A nanobody against an Acidobacteriota STAS domain

A serine at the head of a helix marked this site on a STAS domain-containing protein from Acidobacteriota, with a largely hydrophobic surface stretching away beside it. Structures and outcomes alike came from computation, and none was measured in the laboratory.

Target: MILQFTKRQIEPGMTSLEIRGSIHCGPECARLERQVEELIGISETRVILDMAGVTHMDSAAIGSLVRCLVKLKKAGGGLRMACAQPMVDYCLKITKLDKMLPNYGSVGEAAMGFSAAGTAQA

Starting nanobody: QVQLQESGGGLVQAGGSLRLSCAASGITFSHFILAWYRQTPGKQRERIAIIFDGDLALYVDSVKGRFTISRDDAKNTMYLQMNSLIPEDTAVYYCNLLKLRGFKPKEFWGRGTQVTVSS

In silico complex, binder last:
């Protein structure tokens, strides 16, 4: 599986991460997590995942999203998703993670009201 | 045929501890998301703990710090260590396995084990 990432800063401290491909266990999960670690390293702690190009996810990918969320909240930011396709959205709902990982209709909508007011939680 | 069997429930006094186990046959835990649910009469099942691949676990606030979920994939067994039990923890506890692959998720439930915490 070829997984592609494109970072675009929306404003200081907020970056969209466009993802294209399928997120499965192993190298793809590690690559996603590394992208988020790099953003934390440059103080870009409000991250929007642009999921329009993500066609499928498995259980390991869900775990990686949660790990990224936990790390971003610990760094004083958060994680939001945009444009998740129906299958991805369904996977989050059946795992009851959709409230923790909100899915917005666009990156622009996900950016609105995305503040660092949420503190990292244990 | 997939079967899940919870064990370790019973009667315990408040402040006590129990360790629940969920053993699986007919399936392996690899690639499953594992969870514990509990249910009191007249209420819907509540997921109280979930564990992903590796050791990443999440808990509802009411059990955070008191309960620990763990998994041993080599033994096809999941555990829930329950400490500092209070009467409000009285419920039937169910193990749950969820695999997200292909077009449909696969979900399995155990039969449940009763936990009763007396004051």
């Amino acid at each position: 599986m070829i997984l592609q990432f494109t970072k675009r800063q929306i404003e200081p401290g907020m970056t969209s991460l466009e993802i294209r491909g399928s997120i499965h266990c192993g190298p793809e999960c590690a690559r996603l997590e590394r992208q988020v670690e790099e953003l934390i390293g440059i103080s870009e702690t409000r991250v929007i995942l642009d999921m329009a190009g993500v066609t499928h996810m498995d259980s390991a990918a869900i775990g990686s999203l949660v790990r990224c969320l936990v790390k971003l909240k610990k760094a004083g930011g958060g994680l939001r998703m945009a444009c998740a396709q129906p299958m991805v959205d369904y996977c989050l709902k059946i795992t009851k993670l959709d409230k923790m990982l909100p899915n917005y209709g666009s990156v622009g909508e996900a950016a609105m009201g995305f503040s660092a007011a949420g503190t990292a939680q244990a | 045929q997939v079967q899940l069997q919870e064990s370790g429930g019973g009667l315990v006094q408040a402040g006590g501890s129990l360790r629940l186990s969920c053993a699986a046959s007919g399936i392996t835990f690899s690639h499953f998301i594992l969870a514990w649910y509990r249910q009191t009469p007249g209420k819907q099942r509540e997921r109280i703990a979930i564990i992903f691949d590796g050791d990443l676990a999440l808990y509802v606030d009411s059990v955070k710090g008191r309960f620990t979920i763990s998994r041993d994939d080599a033994k096809n067994t999941m555990y829930l260590q329950m400490n500092s039990l209070i009467p409000e923890d009285t419920a039937v506890y169910y193990c749950n396995l969820l695999k997200l692959r292909g077009f449909k998720p696969k979900e399995f439930w155990g039969r449940g084990t009763q936990v009763t915490v007396s004051s």

Numbering runs sequentially along each chain and follows no antibody scheme. The serine, target S59, began hydrogen-bonded to CDR1 and CDR3. CDR2 lay against target G63, V66 and R67, while CDR3 also reached target Y90 through T95.

1. L100V shortened a CDR3 leucine that touched target D58, I62, C91 and I94 and hydrogen-bonded to S59 through its backbone. Predicted binding surpassed that of the starting design, making this variant the running best. Valine kept the bonds and the contacts with C91 and I94. The contacts with D58 and I62 went, as did several made by other binder residues, so the list of contacts did not explain the gain. Perhaps the smaller side chain fitted more comfortably.

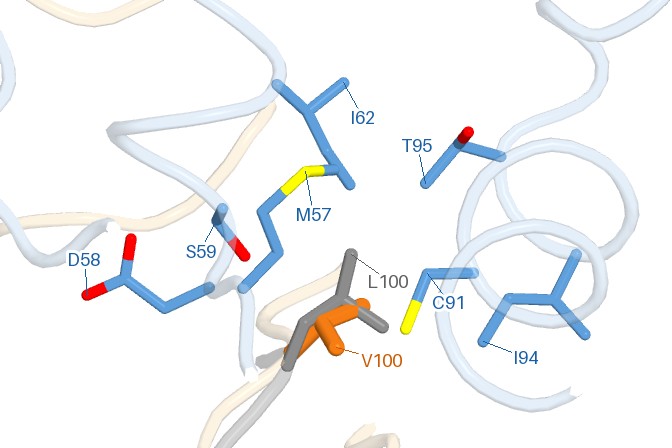
L100V near target S59, I62, C91 and I94, with the old side chain gray, the new one orange and target residues blue. In every panel, a dashed line is a polar contact in that particular model; a bond that most other predictions lack is treated as absent in the text.

2. Next came L56S, at a CDR2 leucine resting against target V66 and R67. It hurt predicted binding badly. Serine hardly reached either residue, and binder F103 lost touch with target H56. The leucine had probably been covering the valine and the aliphatic stem of the arginine, which a small polar group could not do.

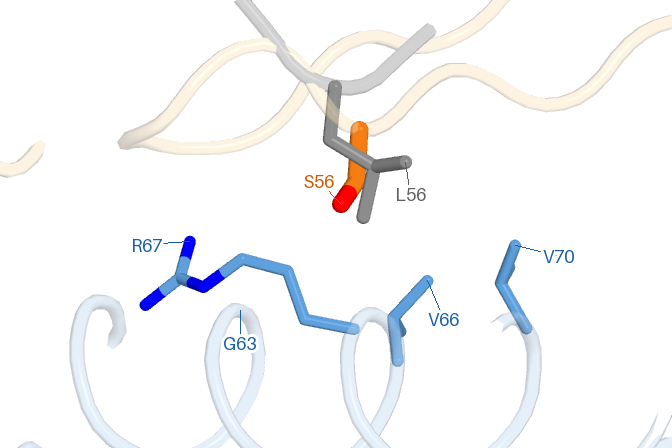
L56S beside target V66 and R67.

3. L56D put an acid in place of the same leucine, next to target V66 and R67. Set against the running best, its computed binding was far inferior. Aspartate formed a salt bridge with R67 but gave up V66. An ion pair here was apparently poor compensation for the lost hydrophobic contact.

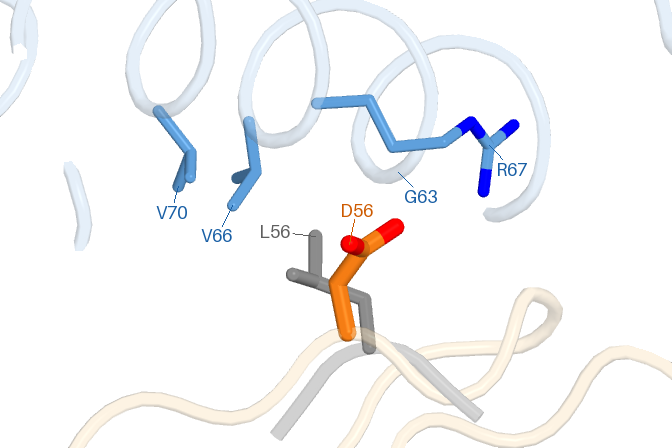
L56D beside target V66 and R67.

4. D53N+G54F+G102V+F103S changed CDR2 and CDR3 together. Binder D53 had a backbone hydrogen bond to target R67, the glycines grazed R67 and M57 respectively, and binder F103 lay against target H56 and M87. This variant seemed, in the model, to bind much less strongly than the running best. The new phenylalanine reached R67 and the valine H56, but the bond from position 53 disappeared and serine scarcely met M87. Losing the ring at 103 was one plausible cause among several.

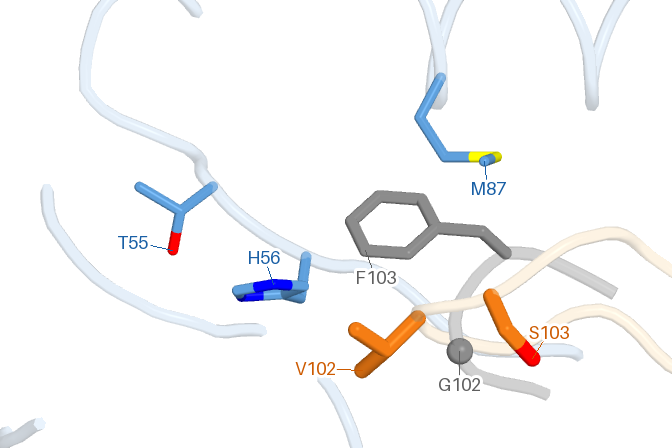
F103S and G102V near target H56 and M87.

5. D53Y+G54Q+L98F+F103M revisited binder D53 and G54 by target R67 and binder F103 by target H56 and M87, and also replaced the leucine touching target T95. With these swaps, predicted binding appeared diminished. Tyrosine kept the backbone bond to R67, glutamine also bonded to it, and phenylalanine spread across target C91, I94 and T95. However, methionine held only M87, and binder V100 lost target I94. Crowding around I94 may have contributed, though no swap was isolated.

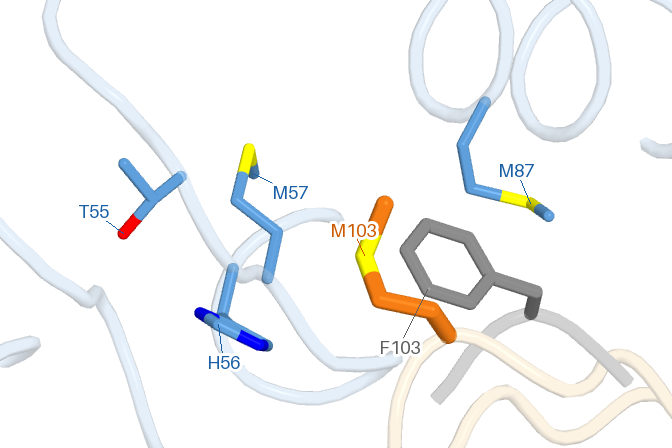
F103M near target H56 and M87.

6. L56R brought a long, positive side chain to the leucine's place against target V66 and R67. Predicted affinity worsened sharply. The variant could not be placed on the target with confidence, leaving no contacts to interpret. Repulsion from R67 was conceivable, but the shared feature of serine, aspartate and arginine was that each replaced a hydrophobic residue with a polar one.

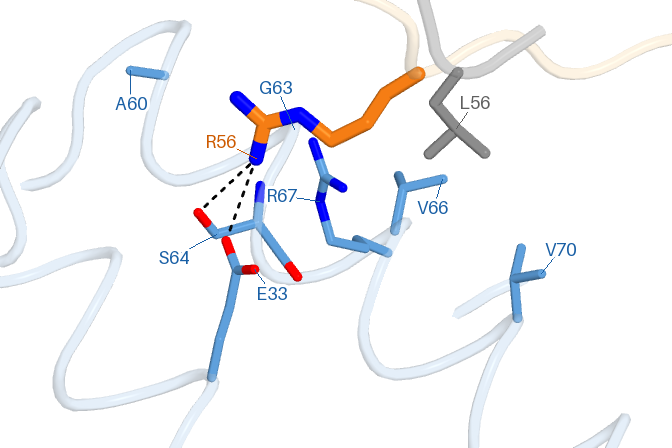
L56R near target V66, R67 and V70.

7. V100S replaced the valine that touched target C91 and I94 and bonded to S59. Modelled binding trailed that of the running best by a wide margin. The backbone bonds survived, but serine lay against target D58 and S59 and left C91 and I94. Those bonds were evidently insufficient without some nonpolar bulk alongside them.

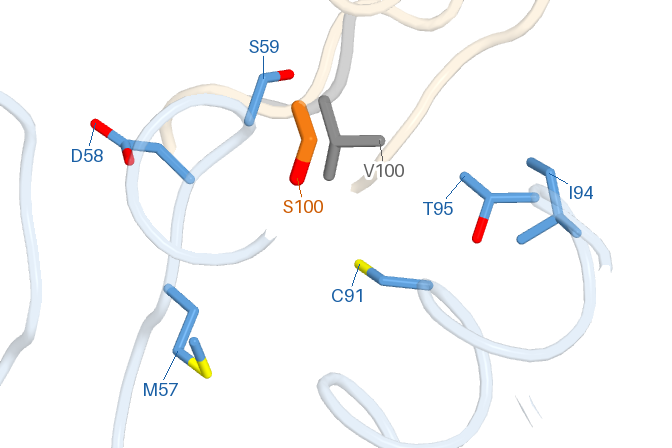
V100S among target D58, S59, C91 and I94.

8. F103Y added a hydroxyl to the CDR3 ring that contacted target H56 and M87. It helped predicted binding and joined L100V in the running best. Tyrosine hydrogen-bonded to the M87 backbone and leaned against M87 and target Y90, leaving H56. Binder G102 also gained a main-chain bond with target M57, while binder P105 slipped off target I94. The hydroxyl probably anchored the ring and settled the loop.

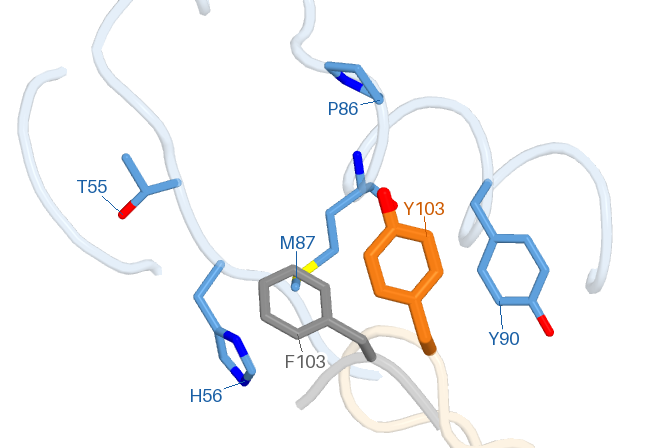
F103Y near target H56, M87 and Y90.

9. F52W enlarged the CDR2 ring lying over target G63, V66 and L97. Compared with the running best, its computed binding was essentially indistinguishable, so phenylalanine stayed. Tryptophan kept those contacts, reached target A60 and bonded to the S59 backbone, while the bond between binder G102 and target M57 was lost. With no side chain on G63, there seemed to be room for either ring.

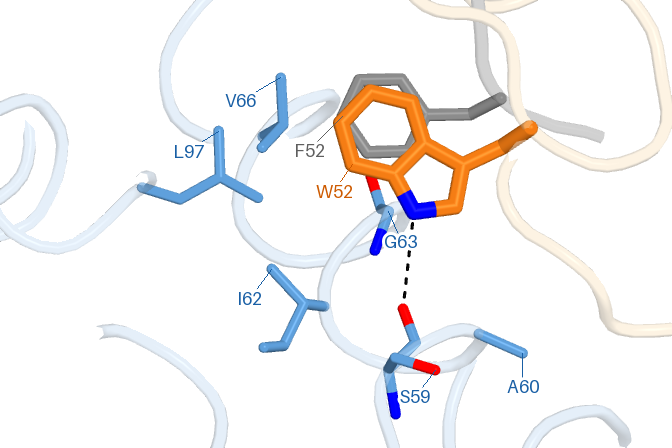
F52W over target S59, G63, V66 and L97.

10. I33R swapped a CDR1 isoleucine that touched target S59 and T95. The variant was predicted to bind far less strongly than the running best. No reliable arrangement of the complex emerged. A long, charged side chain would presumably be hard to accommodate between these small, uncharged residues.

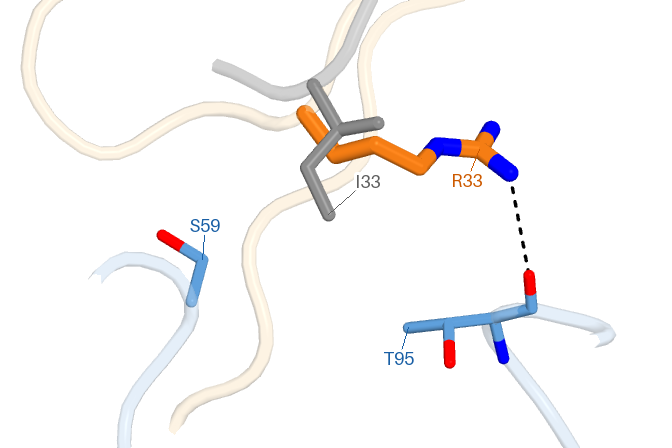
I33R near target S59 and T95.

11. F52N+L98T+V100T+R101K altered the ring over target G63, V66 and L97, the leucine by target T95, the valine by target C91 and I94, and an arginine that brushed target M57 and D58. In their presence, modelled binding appeared greatly diminished, and the binder's position was uncertain. Making several hydrophobic contact residues polar at once was a likely cause, but the blame could not be divided.

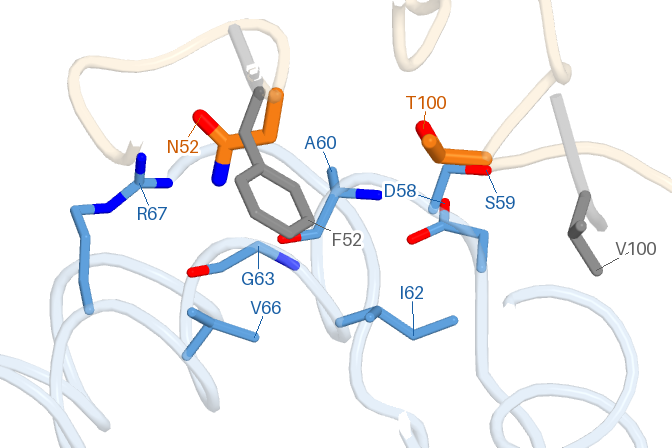
F52N and V100T, laid onto the earlier design's pose, near target S59, I62, G63 and V66.

12. D53W replaced the aspartate whose backbone bonded to target R67. Predicted affinity was roughly maintained, and the swap was not kept. The bond persisted, as a main-chain interaction can, and tryptophan added contacts with target S59, A60 and G63. The extra surface apparently brought no net benefit.

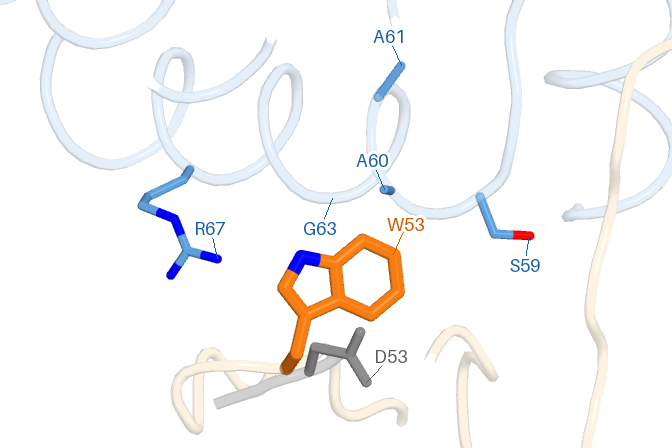
D53W near target S59, A60, G63 and R67.

13. V100L restored the original leucine in place of the valine by target S59, C91 and I94, now with binder Y103 present. Predicted binding fell far behind that of the running best. Leucine made the same contacts as valine, yet Y103 lost its bond to target M87 and its contact with Y90, and binder G102 lost its bond to target M57. The longer side chain may have displaced the loop, in keeping with the preference for valine in the first variant.

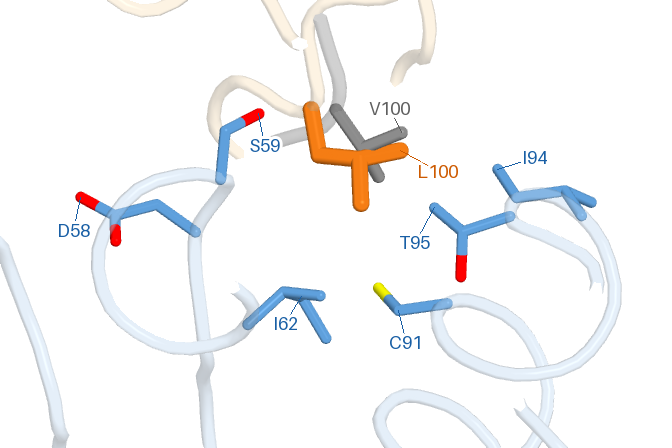
V100L among target S59, I62, C91 and I94.

14. K99T changed a CDR3 lysine that only skimmed target S59. It hurt predicted binding. Threonine gained a hydrogen bond to S59, but binder G102 and Y103 lost the same interactions as with V100L, and Y103 returned to target H56. The new bond seemed to come at the expense of a better loop arrangement.

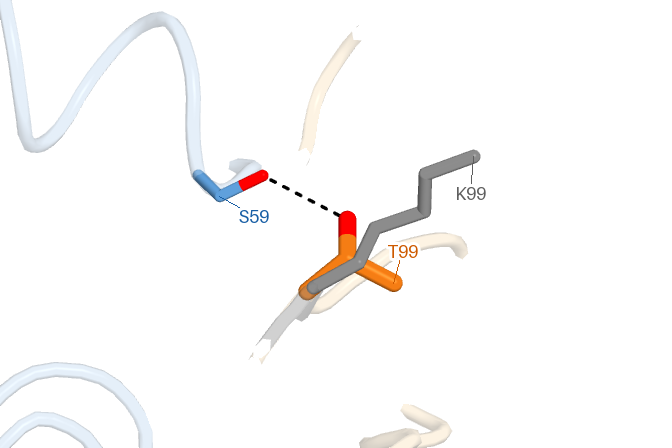
K99T beside target S59.

15. L58Y+L98Y+V100N+P105W replaced the binder leucine against target V66 and M100, the leucine by target T95, the valine by target C91 and I94, and a proline at the fringe of target Y90 and I94. Against the running best, computed binding proved far inferior, with no trustworthy model of the complex. A polar residue at binder position 100 had fared poorly before, though the added rings could also have interfered.

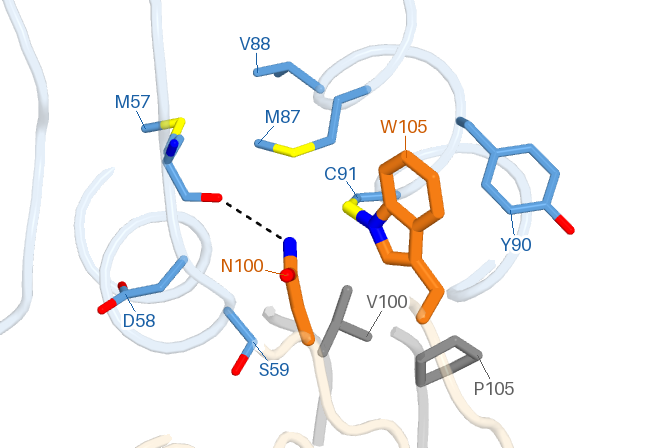
V100N and P105W near target S59, M87, Y90 and C91.

16. H31W+I33K+L98T+G102A changed a histidine in glancing contact with target S59, the isoleucine by target S59 and T95, the leucine by T95, and the glycine bonded to target M57. The model suggested much weaker binding than for the running best and gave no dependable placement. Lysine echoed the positive charge of I33R, but any of these swaps might have contributed.

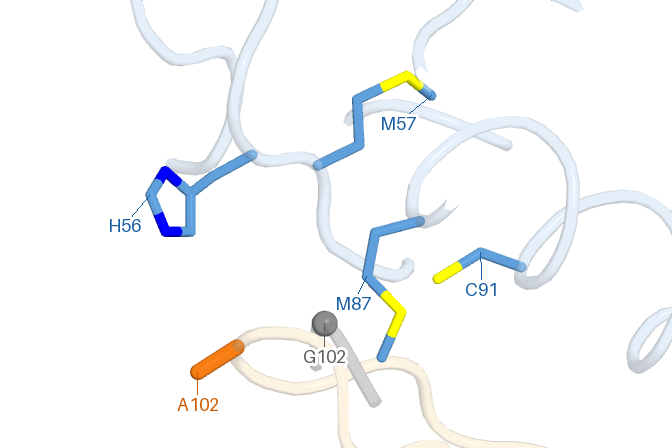
G102A near target H56, M57 and M87.

17. F29I+H31G+R101D+P105H involved residues on the margins. Binder F29 had no steady contact, H31 grazed target S59, R101 brushed target M57 and D58, and P105 just reached target Y90 and I94. With these swaps, predicted binding appeared enhanced, and all were carried into the running best. Aspartate hydrogen-bonded to target H56, despite lying close to the like-charged D58, and histidine bonded to target Y90 and touched I94. The CDR1 swaps added no contacts. The CDR3 pair therefore offered the readier explanation, but neither was tested alone.

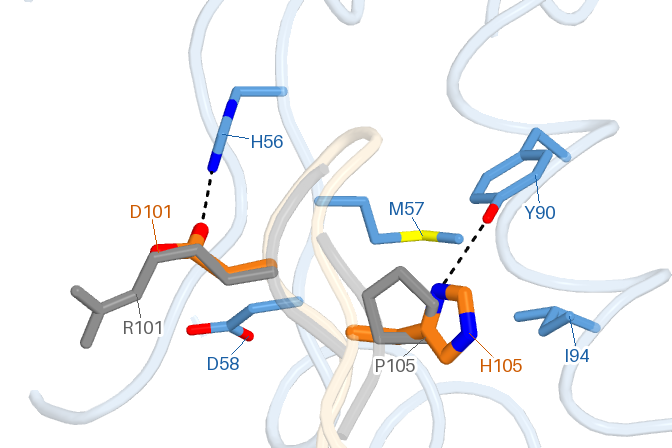
R101D and P105H near target H56, D58, Y90 and I94.

18. F52Q exchanged the ring over target G63, V66 and L97 for an amide. Predicted affinity worsened greatly. Glutamine stayed against G63 and bonded to the target S59 backbone but lost V66 and L97. Tryptophan had made a similar bond while keeping both, which suggested that hydrophobic coverage was what mattered.

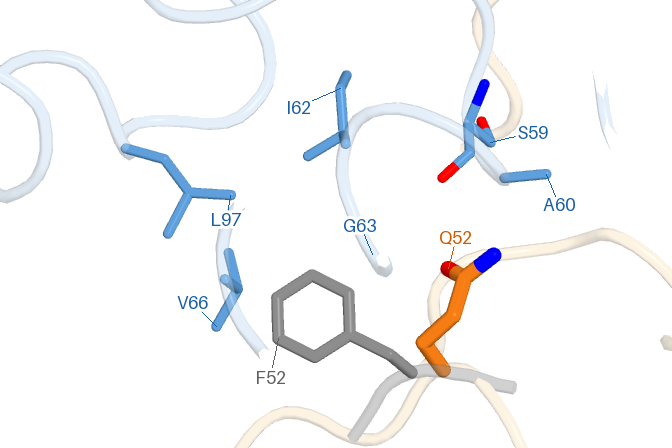
F52Q over target S59, G63, V66 and L97.

The overall best was variant 17, carrying F29I+H31G+L100V+R101D+F103Y+P105H. Its interface was modelled with confidence, and its predicted binding was far better than that of the starting nanobody.

Final nanobody: QVQLQESGGGLVQAGGSLRLSCAASGITISGFILAWYRQTPGKQRERIAIIFDGDLALYVDSVKGRFTISRDDAKNTMYLQMNSLIPEDTAVYYCNLLKVDGYKHKEFWGRGTQVTVSS

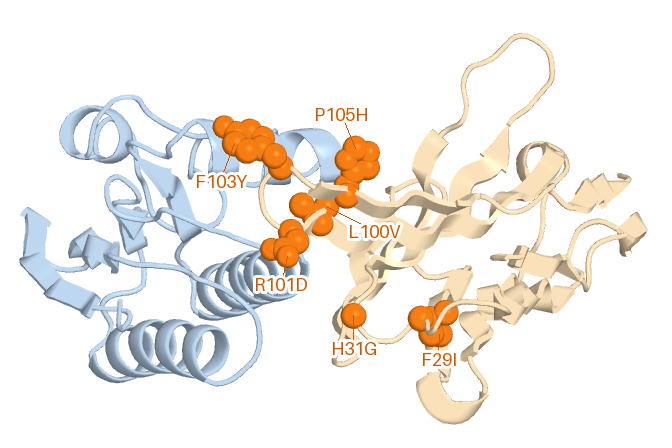
The final complex, with the target pale blue, the binder pale orange and side chains that differ from the start as orange spheres.

The predictions favored hydrophobic cover for the target patch around G63, V66 and L97, with an aromatic ring at binder position 52 and leucine at 56. Binder L58, against target V66 and M100, and L98, against target T95, stayed in place but were never varied alone. Framework R47 bonded to the backbone of target T95 and K96 and went untested.

In CDR3, the predictions favored valine over leucine or serine at position 100, its backbone bonded to target S59 and its side chain against C91 and I94. They also favored tyrosine at 103, bonded to the target M87 backbone, in a loop that let binder G102 pair with target M57. Binder D101 and H105 offered hydrogen bonds to target H56 and Y90, though they had support only as part of a group.

The swaps to avoid, by these predictions, were polar residues at binder positions 52, 56 and 100, a long positive side chain at 33, and changes at 99 or 100 that pulled Y103 from its contacts. A new hydrogen bond or salt bridge did not make up for uncovering the hydrophobic patch, and larger rings at 52 or 53 were tolerated without gain.